Refining a nanobody against peptide deformylase

The target was peptide deformylase from Acetobacter syzygii, an enzyme that removes the formyl group from newly made proteins. The site was a set of loops bordered by helices and strands, and the binder was a nanobody of 120 residues. All structures and effects on binding were computed, and none was measured.

Target sequence: MTVQPIIFFPDQRLKQICAPVIEFDNALRTLTVDLLDTLRAAPGIGITAPHIGINQRVVLLDLPQSNMPEIYINPEITWLSDNKKQNEEGSISMPGISAPVERSVTIRFCYTDLYGKEHTEEADGLRSICLQHEIDQLNGIFWIQRLSALRRTRLLTRYKNI

Starting nanobody: QVQLQESGGGLVQPGGSLRLSCAASGSISSFHRMGWYRQDPGKGRELVALITSRGSTYYAGSVKGRFTISRDNAKNTVYLEMSSLKPEDTAVYYCNAQKLFASPGLEQFWGQGTQVTVSS

Here is the predicted structure of the unmutated complex.
Amino acid sequence: MTVQPIIFFPDQRLKQICAPVIEFDNALRTLTVDLLDTLRAAPGIGITAPHIGINQRVVLLDLPQSNMPEIYINPEITWLSDNKKQNEEGSISMPGISAPVERSVTIRFCYTDLYGKEHTEEADGLRSICLQHEIDQLNGIFWIQRLSALRRTRLLTRYKNI
Amino acid sequence: QVQLQESGGGLVQPGGSLRLSCAASGSISSFHRMGWYRQDPGKGRELVALITSRGSTYYAGSVKGRFTISRDNAKNTVYLEMSSLKPEDTAVYYCNAQKLFASPGLEQFWGQGTQVTVSS
Repeated sequence: MTVQPIIFFPDQRLKQICAPVIEFDNALRTLTVDLLDTLRAAPGIGITAPHIGINQRVVLLDLPQSNMPEIYINPEITWLSDNKKQNEEGSISMPGISAPVERSVTIRFCYTDLYGKEHTEEADGLRSICLQHEIDQLNGIFWIQRLSALRRTRLLTRYKNI
Repeated sequence: QVQLQESGGGLVQPGGSLRLSCAASGSISSFHRMGWYRQDPGKGRELVALITSRGSTYYAGSVKGRFTISRDNAKNTVYLEMSSLKPEDTAVYYCNAQKLFASPGLEQFWGQGTQVTVSS
């Protein structure tokens, strides 16, 4: 159980497509504990294995309304609502910067829990935004890639001045 | 803009106790998490303790059982009760508040820091 070093933009590992988790073993459980410790030490409510340099499809969310962290193994969005909303987003891998990003209000998604049981769920609100953001990260899409080229250039200029 | 002000630091002998306070310029009920980090010279800031808006607490392993974090929403203040202090607890202690903005990230606010020195 240790806090792990966070991978910061523009590290190329943030652009990798993560491999699926195949083995639901003690190494996976250790990874989720390390991710939780790292998330608690960082200014965020969501983290993925690639945020600490591990190429596996693991997402943790620590949402304000939840008593326990939510663990998502191999999550996949299966449906996105046409209704979309802009929300201010940021990342533990890019501290001190944020921008509005458009996301679907509601999603349906599937995932496997830590014990290997499969689930299908619908999410809305903050949970929907966080899942879309973090599943993008598993697919090598860092959140600023959802901005227009102009907005991304302006954001990167702001980031350099931090 | 929220400002955080720490107080209660100082010099204490090993085994002693201190109470740190962090007063916020606005309501602390709006923060997702508040807590304390500490920093030795030449090192990064490390988490000491956190308290969520729902009252859940988290402690670094090195301080668990010795430190207690609490909040008083009426006074907009977060406290760190430190007991059984050791020389390795010597650091600058920073108050930190984190607000739901820029999800899944959080917007951070930092205090100026208060020195805690544990020495014979």

Residues are numbered sequentially along each chain, without an antibody numbering scheme. At the start, the nanobody's CDR3 loop lay between target residues 43–45 and 88–90, CDR2 met R40, Q65 and N67, and CDR1 and the framework touched residues 41–45 and P64. Every mutation was in the nanobody, and each candidate was built on, and compared with, the best design so far.

The first candidate changed Y to H at position 58, where the CDR2 tyrosine rested against target R40. The predicted effect was neutral. Histidine kept the contact and added a hydrogen bond to R40, without evident gain, so tyrosine stayed.

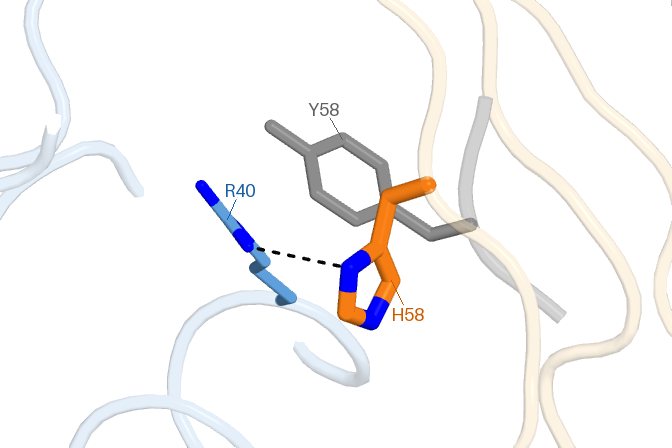
Y to H at position 58 beside R40, with the old side chain gray, the new one orange and target residues blue. In every panel, a dashed line is a polar contact in that particular model; the text goes by what most predictions agree on, which may be fewer bonds.

Next came L to F at position 50, Y to R at 58, F to V at 101 and S to G at 103. L50 and Y58 had touched target R40, F101 lay against E88, and the S103 backbone bonded to E88 and G90. The set was predicted to destabilize the complex greatly, and no reliable binding geometry emerged. Arginine beside R40 may have been repelled, but no mutation was isolated.

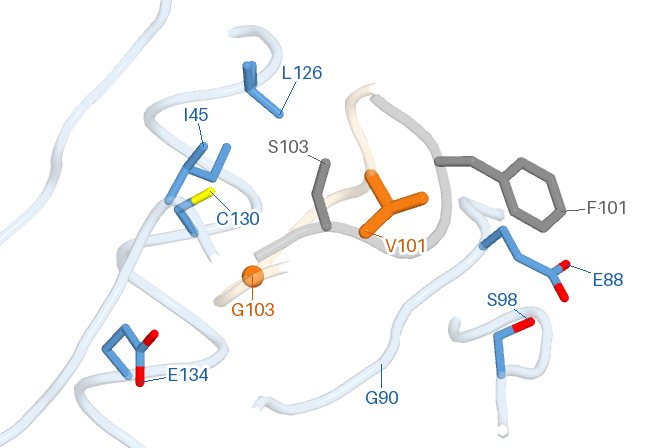
S to G at 103 and F to V at 101, overlaid on the earlier pose near target E88 and G90.

Another candidate combined F to A at position 101, A to P at 102 and L to R at 106. These CDR3 residues had contacted target E88, E89–G90 and P43–I45, respectively. The predicted effect was strongly negative, leaving the nanobody's placement uncertain. Proline lacks a backbone hydrogen to donate, and arginine may have suited the nonpolar P43 surface poorly.

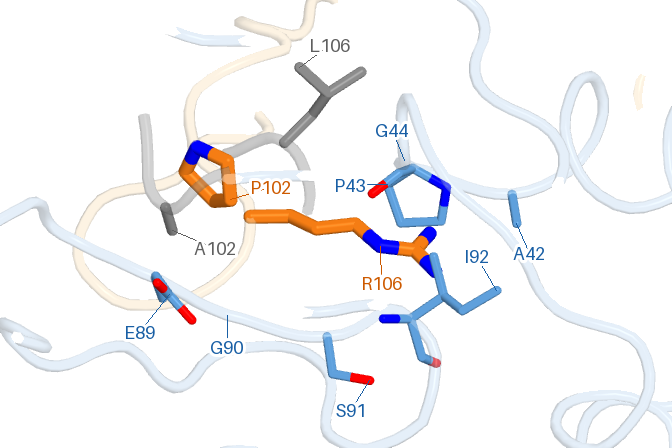
A to P at 102 and L to R at 106, overlaid on the earlier pose near target P43 and G90.

P to M at position 104 replaced a CDR3 proline that touched target I45 and H133 and bonded to the I45 backbone. This was predicted to destabilize the complex severely. No dependable contacts could be assigned, but losing proline's rigidity may have loosened the loop in this sequence.

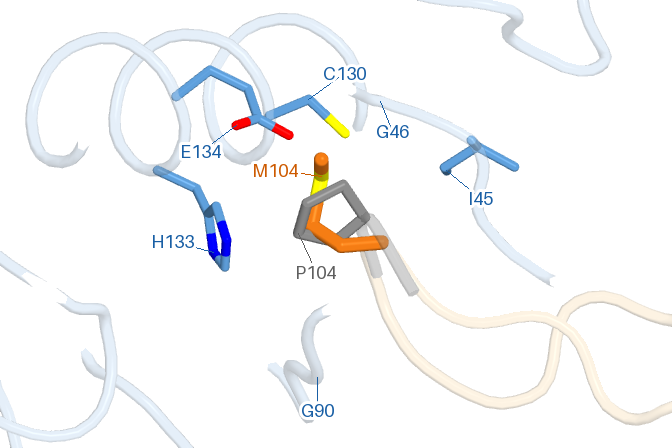
P to M at 104 among target I45, C130, H133 and E134.

Y to K at position 58, Q to R at 98 and L to Y at 106 altered residues facing target R40, P43 and P43–I45, respectively. The predicted effect was sharply negative, with no trustworthy arrangement of the chains. Added positive charge or tyrosine's bulk could have been responsible.

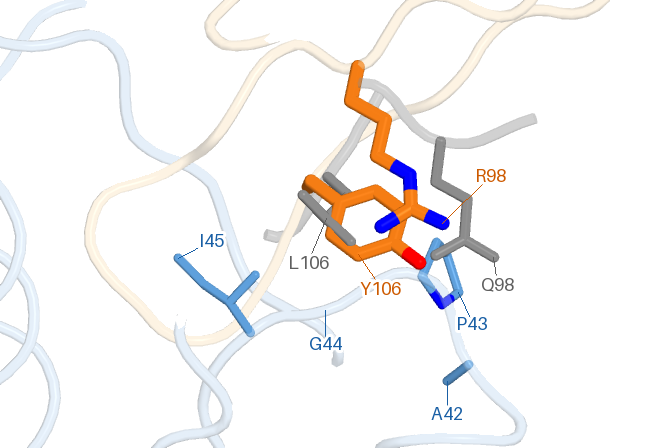
L to Y at 106 and Q to R at 98 beside target A42 to I45.

Y to I at position 58 exchanged the ring against target R40 for a branched chain. This was predicted to destabilize the complex. Isoleucine still touched R40, so perhaps a flat ring, which tyrosine and histidine share, fitted the arginine better.

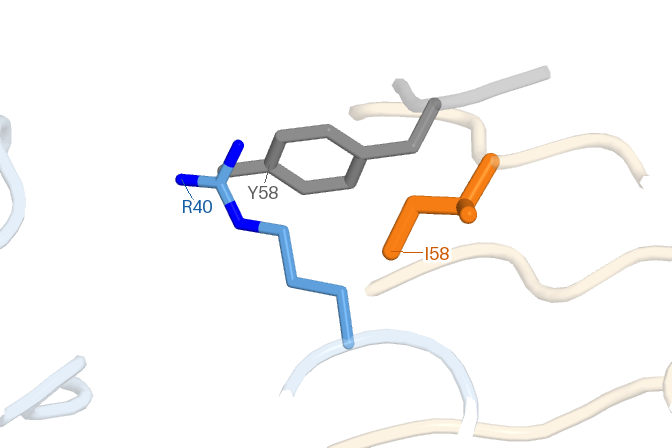
Y to I at 58 beside target R40.

The next candidate carried L to F at position 100, S to V at 103 and L to V at 106. L100 had touched target I45 and P64, S103 bonded to E88 and G90, and L106 covered P43–I45. The predicted effect was strongly negative, and the model gave no credible pose. Valine may have been too short at 106. The starting sequence remained the best design so far.

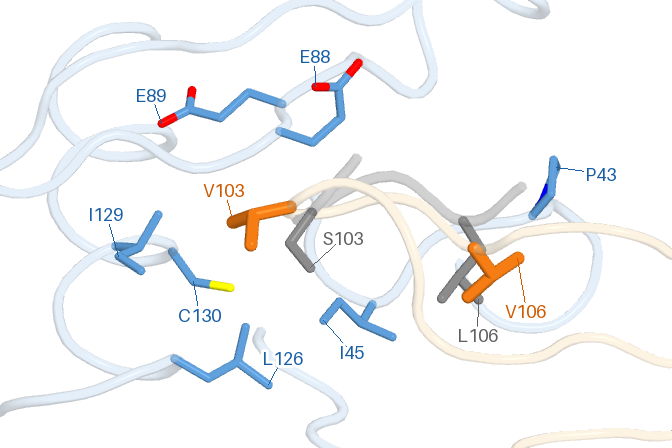
S to V at 103 and L to V at 106 near target P43, I45 and E88.

R to V at position 54, P to M at 104 and G to L at 105 were then combined. R54 had hydrogen-bonded to target Q65 and N67, P104 touched I45 and H133, and G105 only grazed P43, G44 and G90. The set was predicted to stabilize the complex and was carried forward. V54 lay against Q65 and N67, M104 reached G46, C130, H133 and E134, and L105 met G90–I92. Nanobody S56 gained a bond to N67, while the framework lost contact with A41. Fuller packing probably helped, and since M104 alone had fared badly, it apparently depended on one or both accompanying mutations.

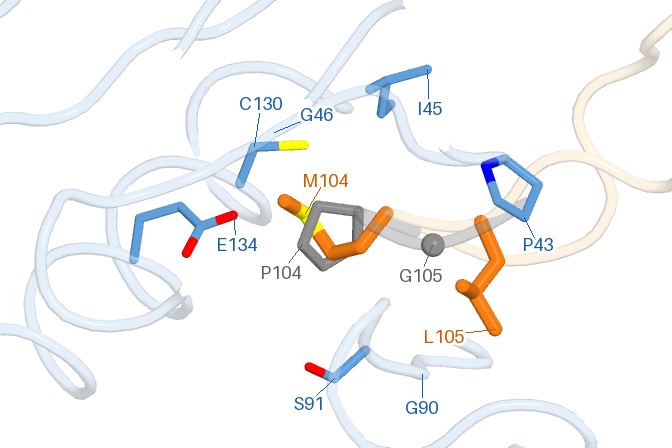
P to M at 104 and G to L at 105 near target G90, S91, C130 and E134.

Y to H at position 58 was tried in this new background, where tyrosine only brushed target R40. The predicted effect was positive, and histidine was kept. It contacted L36, D37 and R40 and hydrogen-bonded to D37, while nanobody Y37 and L47 regained A41. The earlier mutations may have repositioned CDR2 so that a previously neutral substitution could reach the acid.

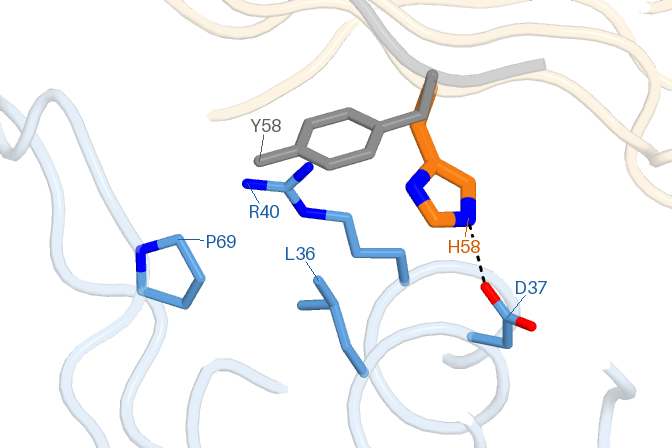
Y to H at 58 beside target L36, D37 and R40.

V to D at position 54, S to D at 56 and L to I at 105 changed residues that touched target Q65, bonded to N67 and lay along G90–I92, respectively. They were predicted to destabilize the complex greatly. I105 kept its neighbors, but D54 made no lasting contact, D56 lost the hydrogen bond, and the nanobody moved, breaking CDR1 bonds to D62 and A42. The aspartates may have brought charge that this neutral loop could not offset.

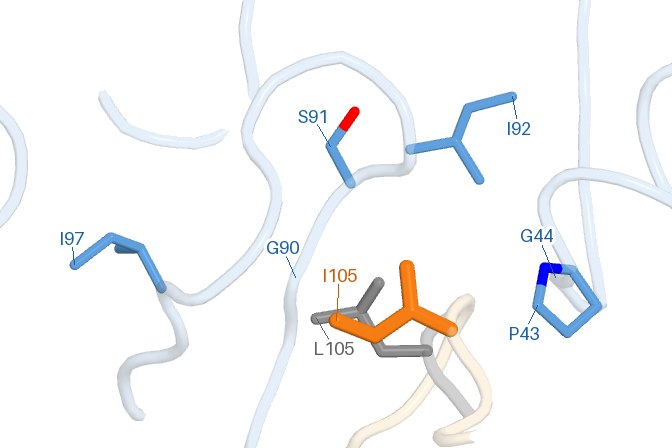
L to I at 105 beside target G90, S91 and I92.

Q to M at position 98, L to I at 100 and L to I at 106 followed. Q98 had skimmed target A42 and P43, L100 touched I45, and L106 covered P43–I45. The predicted effect was strongly negative. I100 added P64, but I106 lost I45 and the backbone bond to P43, and M104 lost its bond to I45. Branching close to the backbone may have distorted the loop.

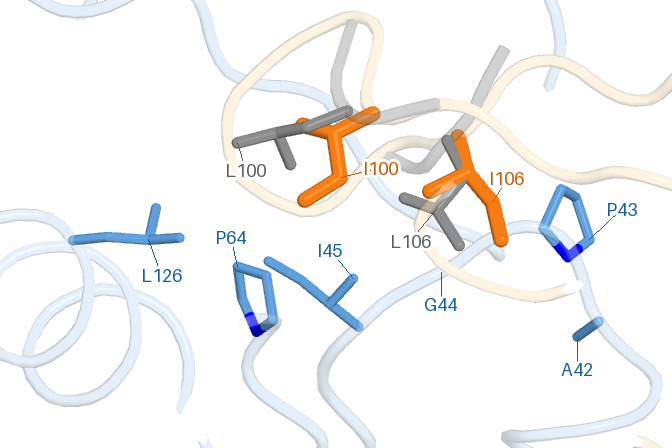
L to I at 106 and 100 near target P43, I45 and P64.

Another candidate joined H to Y at position 32, V to R at 54 and L to A at 106. H32 had contacted target D62 and P64, V54 touched Q65, and L106 spanned P43–I45. A large destabilization was predicted. Y32 and R54 added hydrogen bonds to D62 and N67, but S56 lost its bond and A106 reached only P43. The lost nonpolar cover may have outweighed the polar gains.

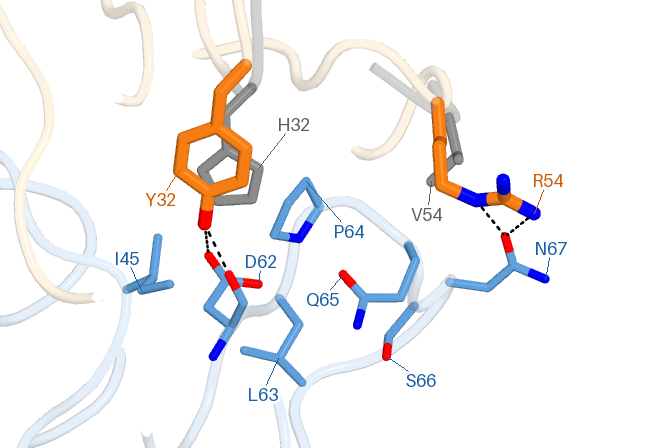
H to Y at 32 and V to R at 54 along target D62 to N67.

R to K at position 33, L to M at 50, F to R at 101 and S to L at 103 came next. R33 had paired with target D62 and bonded to A42 and G44, but sat near the like-charged R40. L50 touched R40, F101 grazed S98, and S103 bonded to E88 and G90. The predicted effect was positive, and all were retained. L103 kept the backbone bonds and added N87, E89, L126 and I129. K33 bonded to the backbone of L39, A42 and G44, and M104 traded its I45 bond for one to I92. M50 and R101 made little contact. Hydrophobic burial at 103 and reduced repulsion at 33 were plausible causes, though neither was isolated.

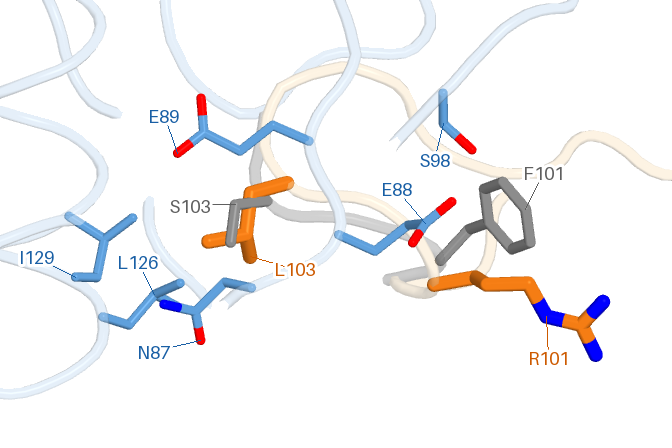
S to L at 103 and F to R at 101 near target E88, L126 and I129.

Y to F at position 59 removed the hydroxyl from a CDR2 residue that scarcely reached target M1. Essentially no change was predicted, and tyrosine stayed. Phenylalanine made no persistent contact, suggesting a peripheral position.

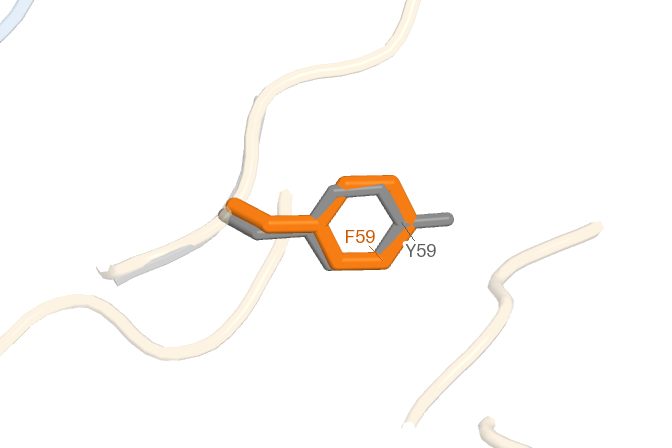
Y to F at 59, with no target residue near enough to draw.

L to F at position 100, R to H at 101, L to Y at 103 and M to L at 104 remodeled CDR3. L100 and R101 had touched the target lightly, L103 contacted N87, E89, L126 and I129, and M104 met I45, I92, C130, H133 and E134. The set was predicted to destabilize the complex. F100 settled against I45 and L126, but Y103 lost E89, and L104 lost I45 and the I92 bond. Leucine may have fitted less well than the longer, flexible methionine.

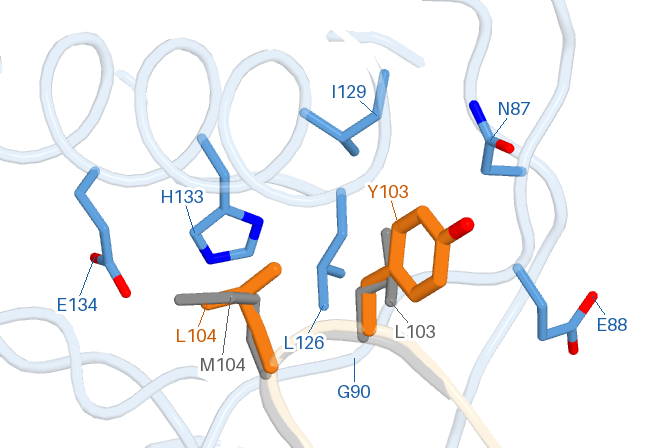
M to L at 104 and L to Y at 103 near target L126, I129 and H133.

H to Y at position 58, A to V at 102, L to S at 103 and M to L at 104 altered residues facing target D37, E88–E89, L126–I129 and C130–E134, respectively. The predicted effect was negative. V102 added S98, but Y58 lacked the D37 bond, S103 fell short of L126 and I129, and L104 again lost I45 and I92. These losses probably accumulated.

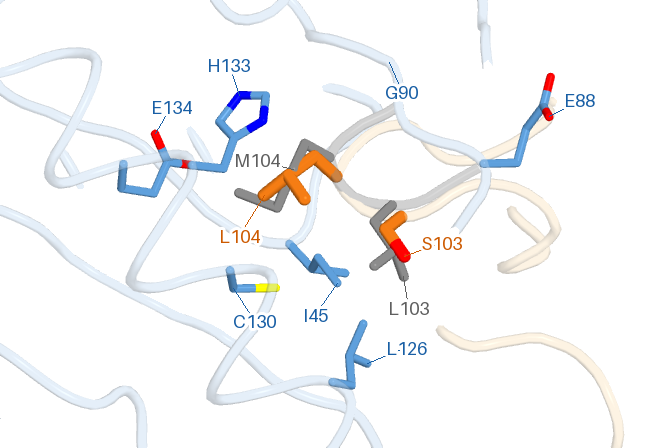
M to L at 104 and L to S at 103 near target I45, L126 and C130.

S to Q at position 53 lengthened a CDR2 residue that just reached target Q65. The predicted effect was negligible, and serine stayed. Glutamine hydrogen-bonded to Q65, perhaps merely replacing bonds to water.

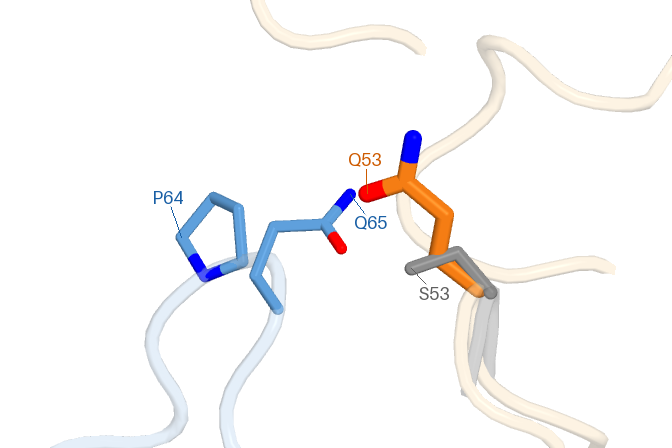
S to Q at 53 beside target P64 and Q65.

The best design overall carried K33, M50, V54, H58, R101, L103, M104 and L105. It was predicted to form a far more stable complex than the starting nanobody, with a confidently modeled interface.

Final nanobody: QVQLQESGGGLVQPGGSLRLSCAASGSISSFHKMGWYRQDPGKGRELVAMITSVGSTHYAGSVKGRFTISRDNAKNTVYLEMSSLKPEDTAVYYCNAQKLRALMLLEQFWGQGTQVTVSS

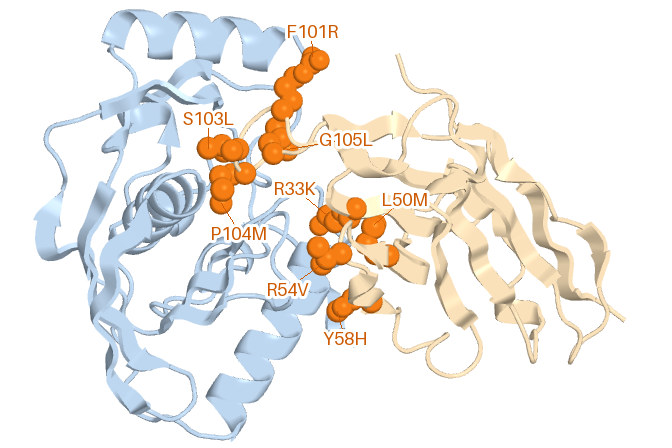
The final complex, with the target pale blue, the nanobody pale orange and the mutated side chains as orange spheres.

For this target, the predictions favored a hydrophobic CDR3 anchored by backbone hydrogen bonds: leucine at 103 against target L126 and I129, methionine at 104 against I45, C130 and H133, leucine at 105 along G90 and S91, and leucine at 106 over P43–I45. Around it, they favored histidine at 58 bonding to target D37, lysine at 33 bonding to the backbone of L39, A42 and G44, and neutral residues at 54 and 56. Apart from H58, these preferences rested on grouped mutations.

The predictions argued against introducing M104 alone, and against isoleucine at 58. Sets that replaced L106, shortened M104, acidified 54 and 56, or put lysine or arginine at 58 also fared poorly. An extra hydrogen bond, by itself, did not ensure a predicted gain.